# Fitting a minibinder to a ferritin/DPS domain protein

A phenylalanine in a loop is the landmark of this site, lying against both a helix and a strand of a 76-residue minibinder. It belongs to the target, a ferritin/DPS protein domain-containing protein from Planctomycetota. All structures and outcomes here are model predictions, untested by experiment.

Target sequence: MDAGSVKIVQQLIAMGSGSLLQYVSESSPYSADPAQAAIQRLLAIAHEERDEVARLTRLMQKMRERPPKIGSYPSHFTTMNFVTLDYLVPKLITEHEKEVAQISVALSQLDDEDAQKTVQTYLDMKRRHLEVLKDLVSSKPPAAAA

Starting binder: SGKLRKKGYKLYLRIKSDPRVVMVFALVLPDSVVINVRALDPKSAEEIAKEVRKENPKLKIKIEIKGERATIIVRN

Here is the predicted structure of the unmutated complex.
Amino acid sequence: MDAGSVKIVQQLIAMGSGSLLQYVSESSPYSADPAQAAIQRLLAIAHEERDEVARLTRLMQKMRERPPKIGSYPSHFTTMNFVTLDYLVPKLITEHEKEVAQISVALSQLDDEDAQKTVQTYLDMKRRHLEVLKDLVSSKPPAAAA
Amino acid sequence: SGKLRKKGYKLYLRIKSDPRVVMVFALVLPDSVVINVRALDPKSAEEIAKEVRKENPKLKIKIEIKGERATIIVRN
């Protein structure tokens, strides 16, 4: 795998490790409350993202390349520490749209077959997650009937 | 409600200022404010939960603790 492809995969690992979705998931433990079903869906896709980032990391290790140093989350994420779900989900959608675009570009620049397959899987997952997030917005019932 | 949101925010700020808290995140829902706390350790999570309940005897609070994490749900 050439040096350019190594940098691309490292950038994708860093992106997935420091995403808004990961930030939210670290703060949102599971609850049995049915009113929190949307949170449970967010936690589920966050776990899938973490698993796929691990697959990218294992690809780097298989190629005897160093994974990137994991930095802290962007400081502006702390502005979302007290929010409504109606505010949070559109922000997650916007972030996922940017990530899908970045992964698509990254995929077109790779010349290693194993990297291409792994990043394609990551791209397909992010596209599925984007649809989950859009479904959360469109399928929400109106404020509880009363 | 506006009152519930204000009560939740006040509690969020109290928890955010606690030196035993690593991270706090609050989600405002129609009938509750859900405050998710990650403390330094399980003992800290339990101590924070007990203190929050004692400090706020008139709030309707449900608390779930799992390890170093506490979920504090404030209801109307």

That landmark, target Phe82, meets Arg5, Tyr9 and Tyr12 of the binder's first helix. In the binder's first strand, Ala26 and Val28 form backbone hydrogen bonds with the same loop, while Phe25 and Leu27 reach neighboring hydrophobic surface. Each candidate is compared with the working design, the best so far.

## Arginine in place of Met23, glycine in place of Asn36

Does this candidate bind more tightly or more loosely than the starting binder? More tightly, by prediction, and it becomes the working design.

Binder Met23, in the first strand, rests against target Tyr23 and Ser27. Arginine keeps the tyrosine contact, hydrogen-bonds to that residue's backbone and forms a salt bridge with target Glu26. Glycine, in the second strand, gives up a hydrogen bond to target Ser27. The charge pairing plausibly drives the gain, though neither substitution is tried alone.

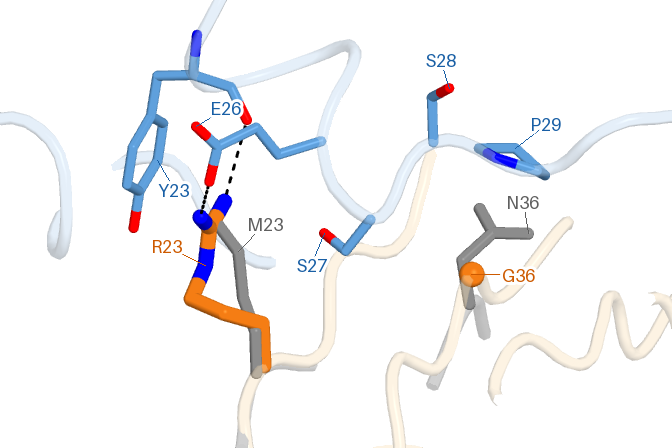
Arginine in place of Met23 and glycine in place of Asn36 near target Tyr23, Glu26 and Ser27, with old side chains gray, new ones orange and target residues blue. Here and below, any dashes link polar atoms that lie close in one sampled model; the text goes by what most predictions agree on, which may be fewer bonds.

## Valine in place of Ile35, methionine in place of Ile73

Which direction does predicted affinity move? Nowhere much, so the working design stays.

Both isoleucines, in the binder's second and fourth strands, only graze the target. Valine makes no lasting contact, and methionine merely brushes target Asp33 and Gln36. Such peripheral positions seem to tolerate similar hydrophobic side chains.

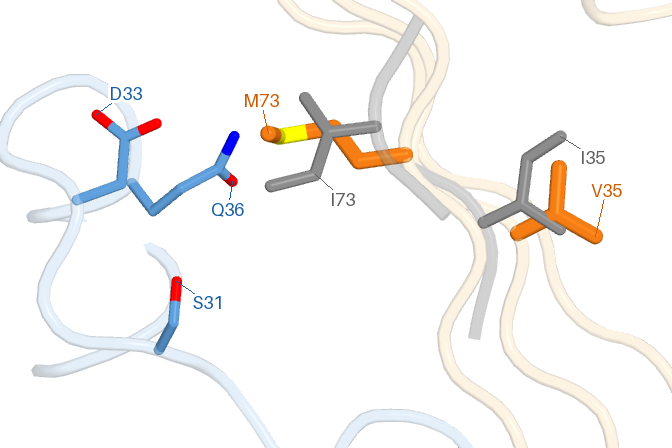
Methionine in place of Ile73 and valine in place of Ile35, with target Ser31, Asp33 and Gln36.

## Phenylalanine in place of Val24, glutamine in place of Leu27

Is this pair harmful or helpful? Very harmful, apparently, in the model.

Binder Val24 hardly reaches the target, whereas Leu27 nestles against target Ile39 and Leu85. The candidate cannot be placed reliably, so its contacts are unknown. A polar amide may suit that greasy patch poorly, or the added ring may crowd the first strand.

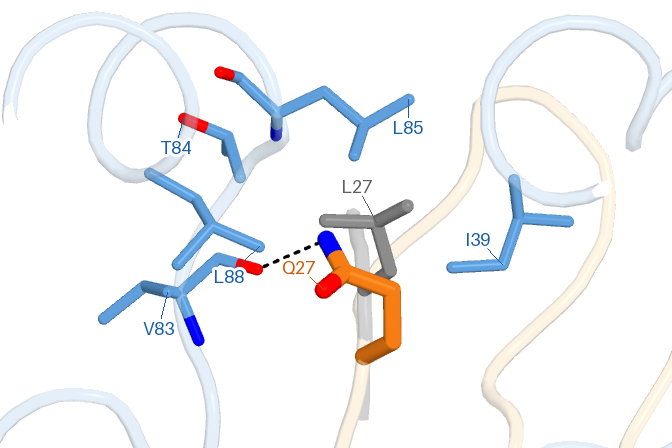
Glutamine in place of Leu27, with target Ile39, Val83 and Leu85.

## Phenylalanine in place of Arg5, asparagine in place of Tyr9

With these substitutions, is binding tightened or loosened? Greatly loosened, by the look of the prediction.

Both original helix residues lean on target Phe82, and no dependable complex emerges without them. Small, polar asparagine may cover that ring less well than tyrosine, but its effect cannot be separated from its partner's.

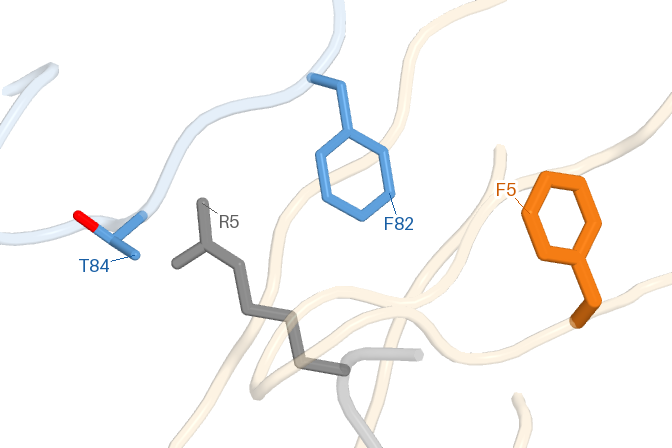
Phenylalanine in place of Arg5, overlaid on the earlier design's pose, with target Phe82 and Thr84.

## Leucine in place of Arg23, isoleucine in place of Val28

What would you expect from these first-strand substitutions? Expect weaker binding, likely.

Leucine still touches target Tyr23 and Glu26 but cannot supply arginine's hydrogen bond or salt bridge. Isoleucine keeps valine's contacts with target Phe82, Val83 and Thr84, yet loses a backbone hydrogen bond to Leu85. Either position's polar losses could account for the decline.

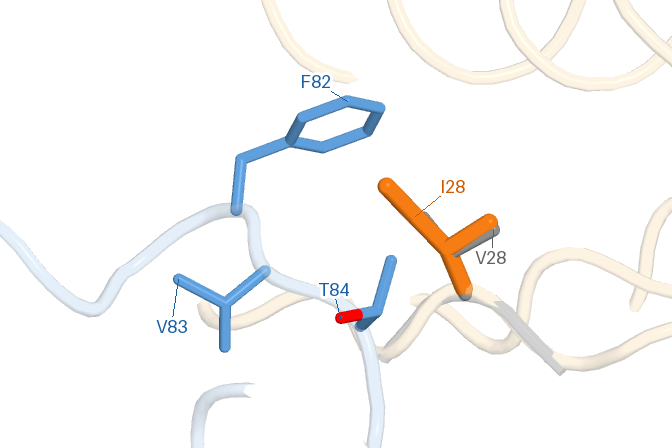
Isoleucine in place of Val28, with target Phe82, Val83 and Thr84.

## Tyrosine in place of Phe25, arginine in place of Leu27

Can you tell whether this candidate binds more tightly or more loosely? Far more loosely, unfortunately, as modelled.

In the working design, Phe25 lies against target Val24, Met80 and Asn81, and Leu27 against target Ile39 and Leu85. The new arrangement is too uncertain to read. Burying a hydroxyl and a charge on this largely nonpolar surface is probably costly.

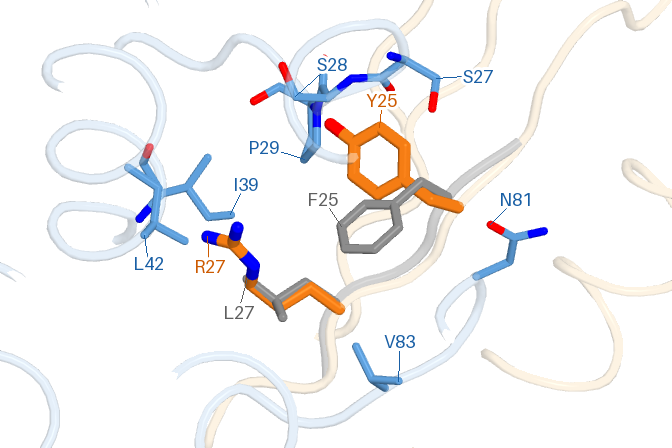
Tyrosine in place of Phe25 and arginine in place of Leu27, overlaid on the earlier design's pose, with target Ser27, Ile39, Asn81 and Val83.

## Arginine in place of Ala26, methionine in place of Leu29

Which way does computed affinity move? Steeply downward.

Binder Ala26 sits against target Phe82 and pairs its backbone with Asn81 and Val83, while binder Leu29 touches target Ile39 and Leu85. The candidate finds no trustworthy placement. Arginine may be too large where the backbones meet, although methionine could contribute.

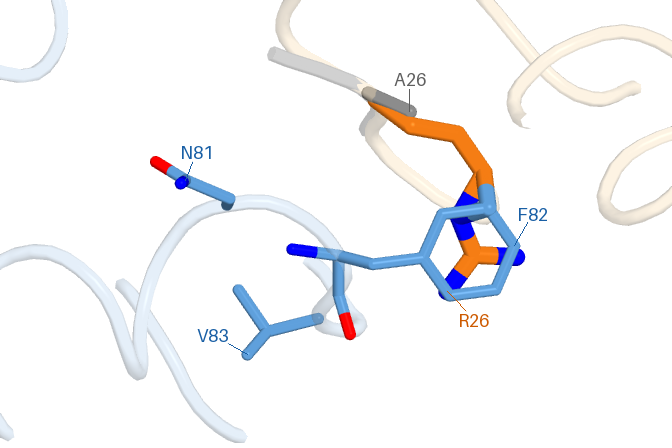
Arginine in place of Ala26, with target Asn81, Phe82 and Val83.

## Leucine in place of Val28 and Ile35, proline in place of Glu64

Is this trio harmful or helpful? Harmful, the prediction suggests.

Binder Leu28 keeps the backbone bond to target Val83 and contact with Thr84, but loses packing against Phe82 and Val83 and the bond to Leu85. Compact, strand-favoring valine may fit better. Proline also removes the third strand's hydrogen bond to target Ser31, while binder Leu35 makes no lasting contact.

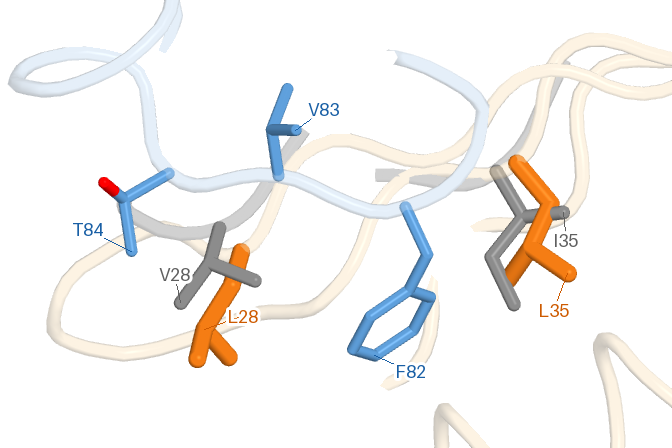
Leucine in place of Val28 and Ile35, with target Phe82, Val83 and Thr84.

## Leucine in place of Tyr12, asparagine in place of Gly36, phenylalanine in place of Arg69

Is binding tightened or loosened here? Tightened, by the look of the model, and all three substitutions carry forward.

In a binder loop, Phe69 trades arginine's hydrogen bond to the target's Glu26 backbone for contact with Ser27 and Pro29; aromatic rings often sit well against proline. Restored binder Asn36 hydrogen-bonds to target Ser27, Ser28 and Gln36. Binder Leu12 keeps target Phe82 but releases Asn81. Any of these could contribute.

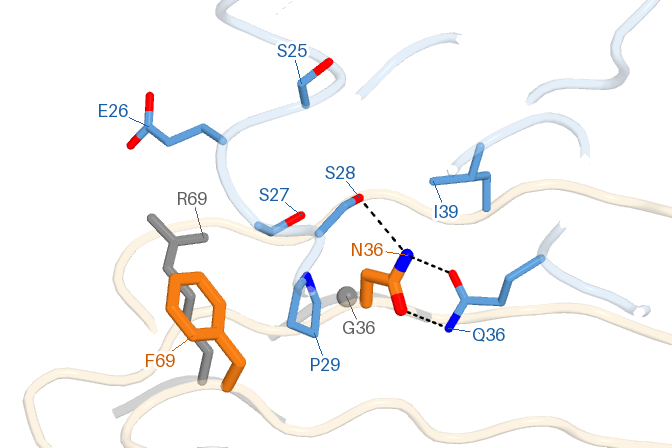
Asparagine in place of Gly36 and phenylalanine in place of Arg69, with target Glu26, Ser27, Ser28, Pro29 and Gln36.

## Leucine in place of Phe25, phenylalanine in place of Lys66, histidine in place of Phe69

What would you expect of this combination? Expect much weaker binding, probably.

Binder Phe25 currently spans target Val24, Asn81, Val83 and Leu88. Both binder loop residues touch target Pro29, with the lysine also bonding to the backbone of Tyr30. No reliable complex results, perhaps because two patches are disturbed together.

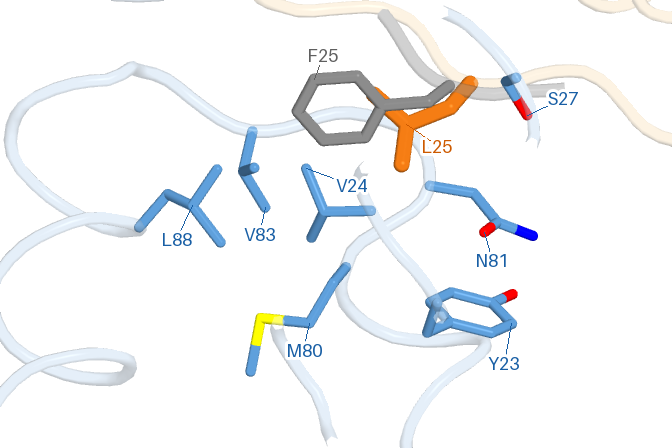
Leucine in place of Phe25, with target Val24, Asn81, Val83 and Leu88.

## Tyrosine in place of Leu12, leucine in place of Ile61

Does this candidate hold the target more tightly or more loosely? More loosely, by prediction.

Tyrosine regains target Asn81, but elsewhere the binder loses contact with target Leu88 and Ala35. Binder position 61, in the third strand, has no steady target contact either way. This hints that leucine suits position 12 better, though an internal effect of Leu61 remains possible.

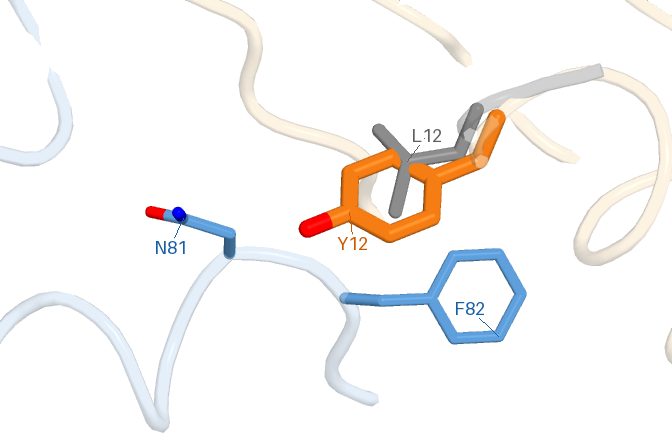
Tyrosine in place of Leu12, with target Asn81 and Phe82.

## Tyrosine in place of Arg5, proline in place of Lys66

Which direction does modelled affinity take? Upward, and this candidate becomes the working design.

Tyrosine meets target Phe82, as arginine does. Proline keeps contact with target Pro29 but drops the hydrogen bond to Tyr30, and binder Phe25 shifts toward target Tyr23 and Ser27. The contacts alone do not explain the gain; aromatic packing or a stiffer binder loop might.

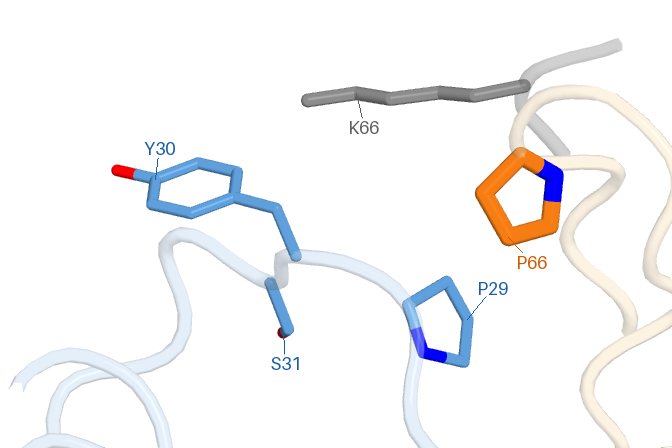
Proline in place of Lys66, with target Pro29, Tyr30 and Ser31.

## Phenylalanine in place of Leu27, glutamine in place of Leu29, leucine in place of Phe69

Are these substitutions harmful or helpful? Harmful, apparently, to predicted binding.

Binder Phe27 keeps target Ile39 and Leu85 and adds Val24. Glutamine replaces hydrophobic contact with target Ala35 by a hydrogen bond to its backbone, and binder Leu69 retains its predecessor's partners. Little is visibly lost, so the cause is unclear.

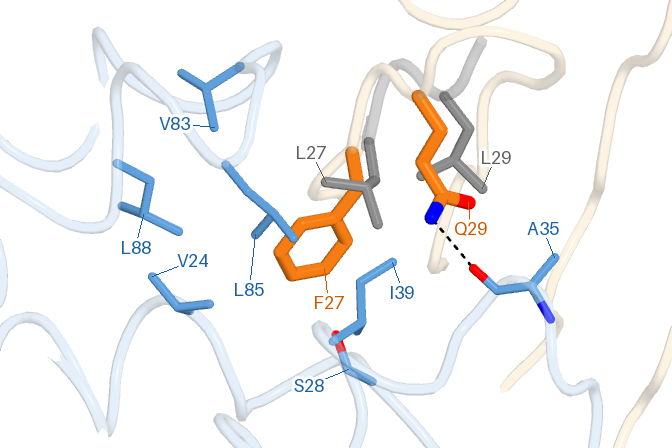
Phenylalanine in place of Leu27 and glutamine in place of Leu29, with target Val24, Ala35, Ile39 and Leu85.

## Glutamate in place of Tyr5, methionine in place of Phe25

With this pair, is binding tightened or loosened? Sharply loosened, going by the model.

Glutamate still touches target Phe82, but sets a charge beside its nonpolar ring. Methionine gains target Val24 and Met80 while losing Val83, and its flexible chain may fill the space less well than a flat ring.

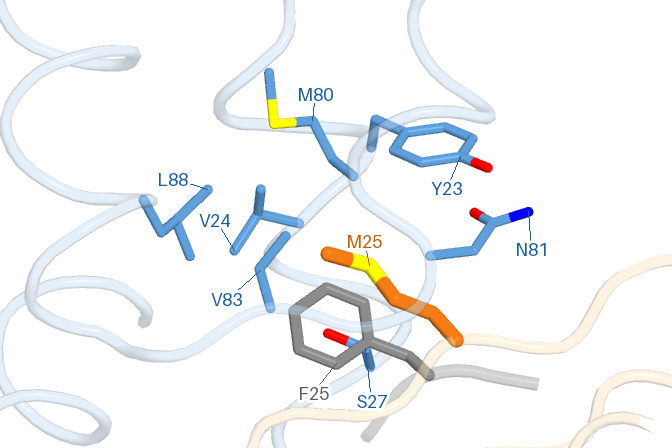
Methionine in place of Phe25, with target Tyr23, Val24, Met80 and Val83.

## Leucine in place of Phe25, alanine in place of Leu29

What would you expect from these two substitutions? Expect far weaker binding, likely.

Binder Leu25 reaches target Val24 and Ser27 but abandons Tyr23, Asn81 and Val83. Alanine no longer reaches target Ala35. Both smaller side chains probably leave the interface underfilled.

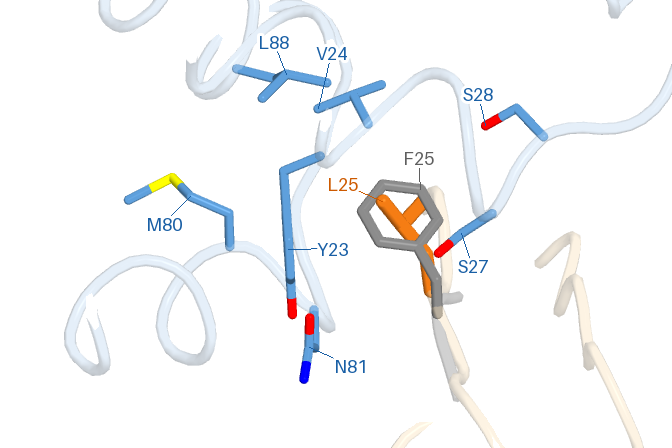
Leucine in place of Phe25, with target Tyr23, Val24, Ser27 and Asn81.

## Proline in place of Leu12, lysine in place of Arg38

Would you say this candidate binds more tightly or more loosely? Much more loosely, as computed.

Proline still touches target Phe82, and lysine forfeits only the second strand's glancing contact with target Glu26. However, binder Phe25 and Val28 both lose packing against target Val83. Proline lacks a backbone amide hydrogen and may distort the helix, unsettling the nearby strand.

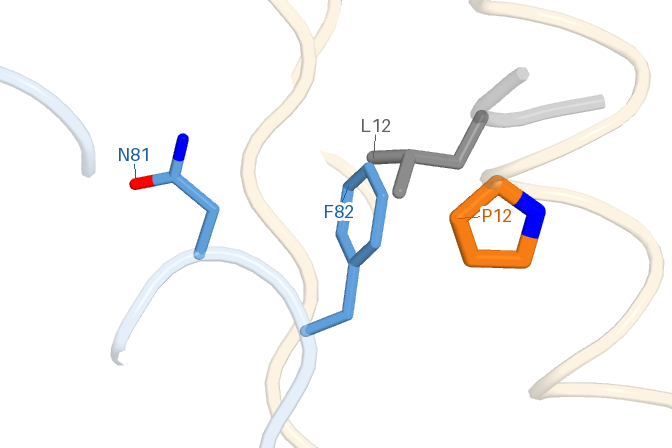
Proline in place of Leu12, with target Asn81 and Phe82.

## Methionine in place of Phe25, tyrosine in place of Pro66

Where does predicted affinity move? Far downward.

Binder Phe25 contacts target Tyr23, Ser27, Asn81 and Val83, while binder Pro66 meets target Pro29. Their replacements yield no credible placement. Losing the ring at position 25 is again a suspect, though the loop substitution may share responsibility.

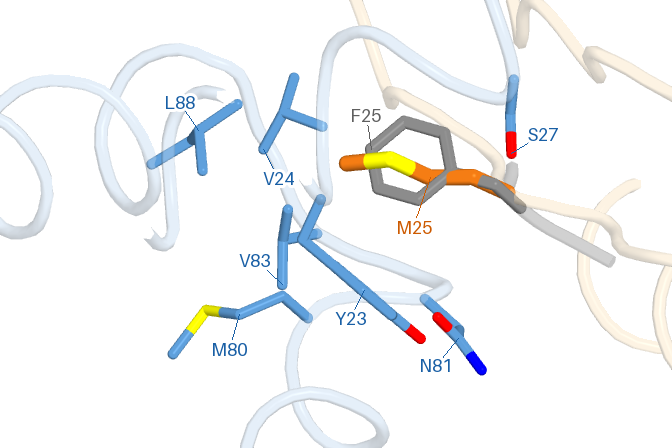
Methionine in place of Phe25, with target Tyr23, Ser27, Asn81 and Val83.

## What this target wants

The best design overall carries Tyr5, Leu12, Arg23, Pro66 and Phe69, with Asn36 restored, and is predicted to bind far better than the start.

Final sequence: SGKLYKKGYKLLLRIKSDPRVVRVFALVLPDSVVINVRALDPKSAEEIAKEVRKENPKLKIKIEIPGEFATIIVRN

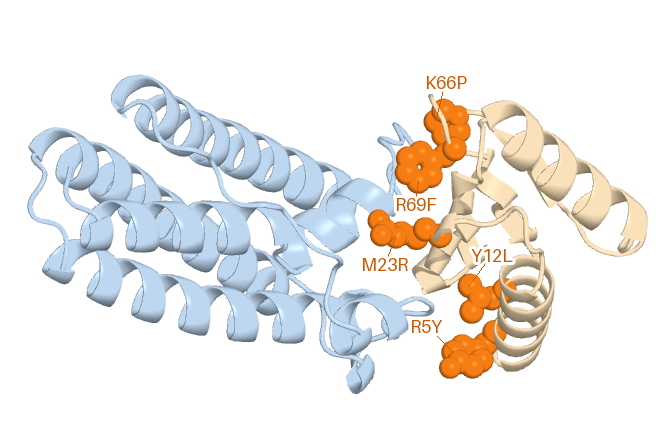
The whole final complex, with the target pale blue, the binder pale orange and side chains that differ from the start as orange spheres.

The predictions favor a binder strand paired with the target's Asn81 to Val83 backbone, with small Ala26 and compact Val28. Along that strand they favor Phe25 and Leu27 on the hydrophobic surface, Leu29 against target Ala35, and positively charged Arg23 beside target Glu26. Around target Phe82 they favor aromatic or hydrophobic helix residues, here Tyr5, Tyr9 and Leu12, and against target Pro29 the binder's Pro66 and Phe69.

Because substitutions always come in groups, each preference is an inference. On that basis, the predictions favor leaving binder Phe25 alone and avoiding polar or charged residues at 27, extra bulk at 26 or 28, a negative charge at 5, and proline within the helix.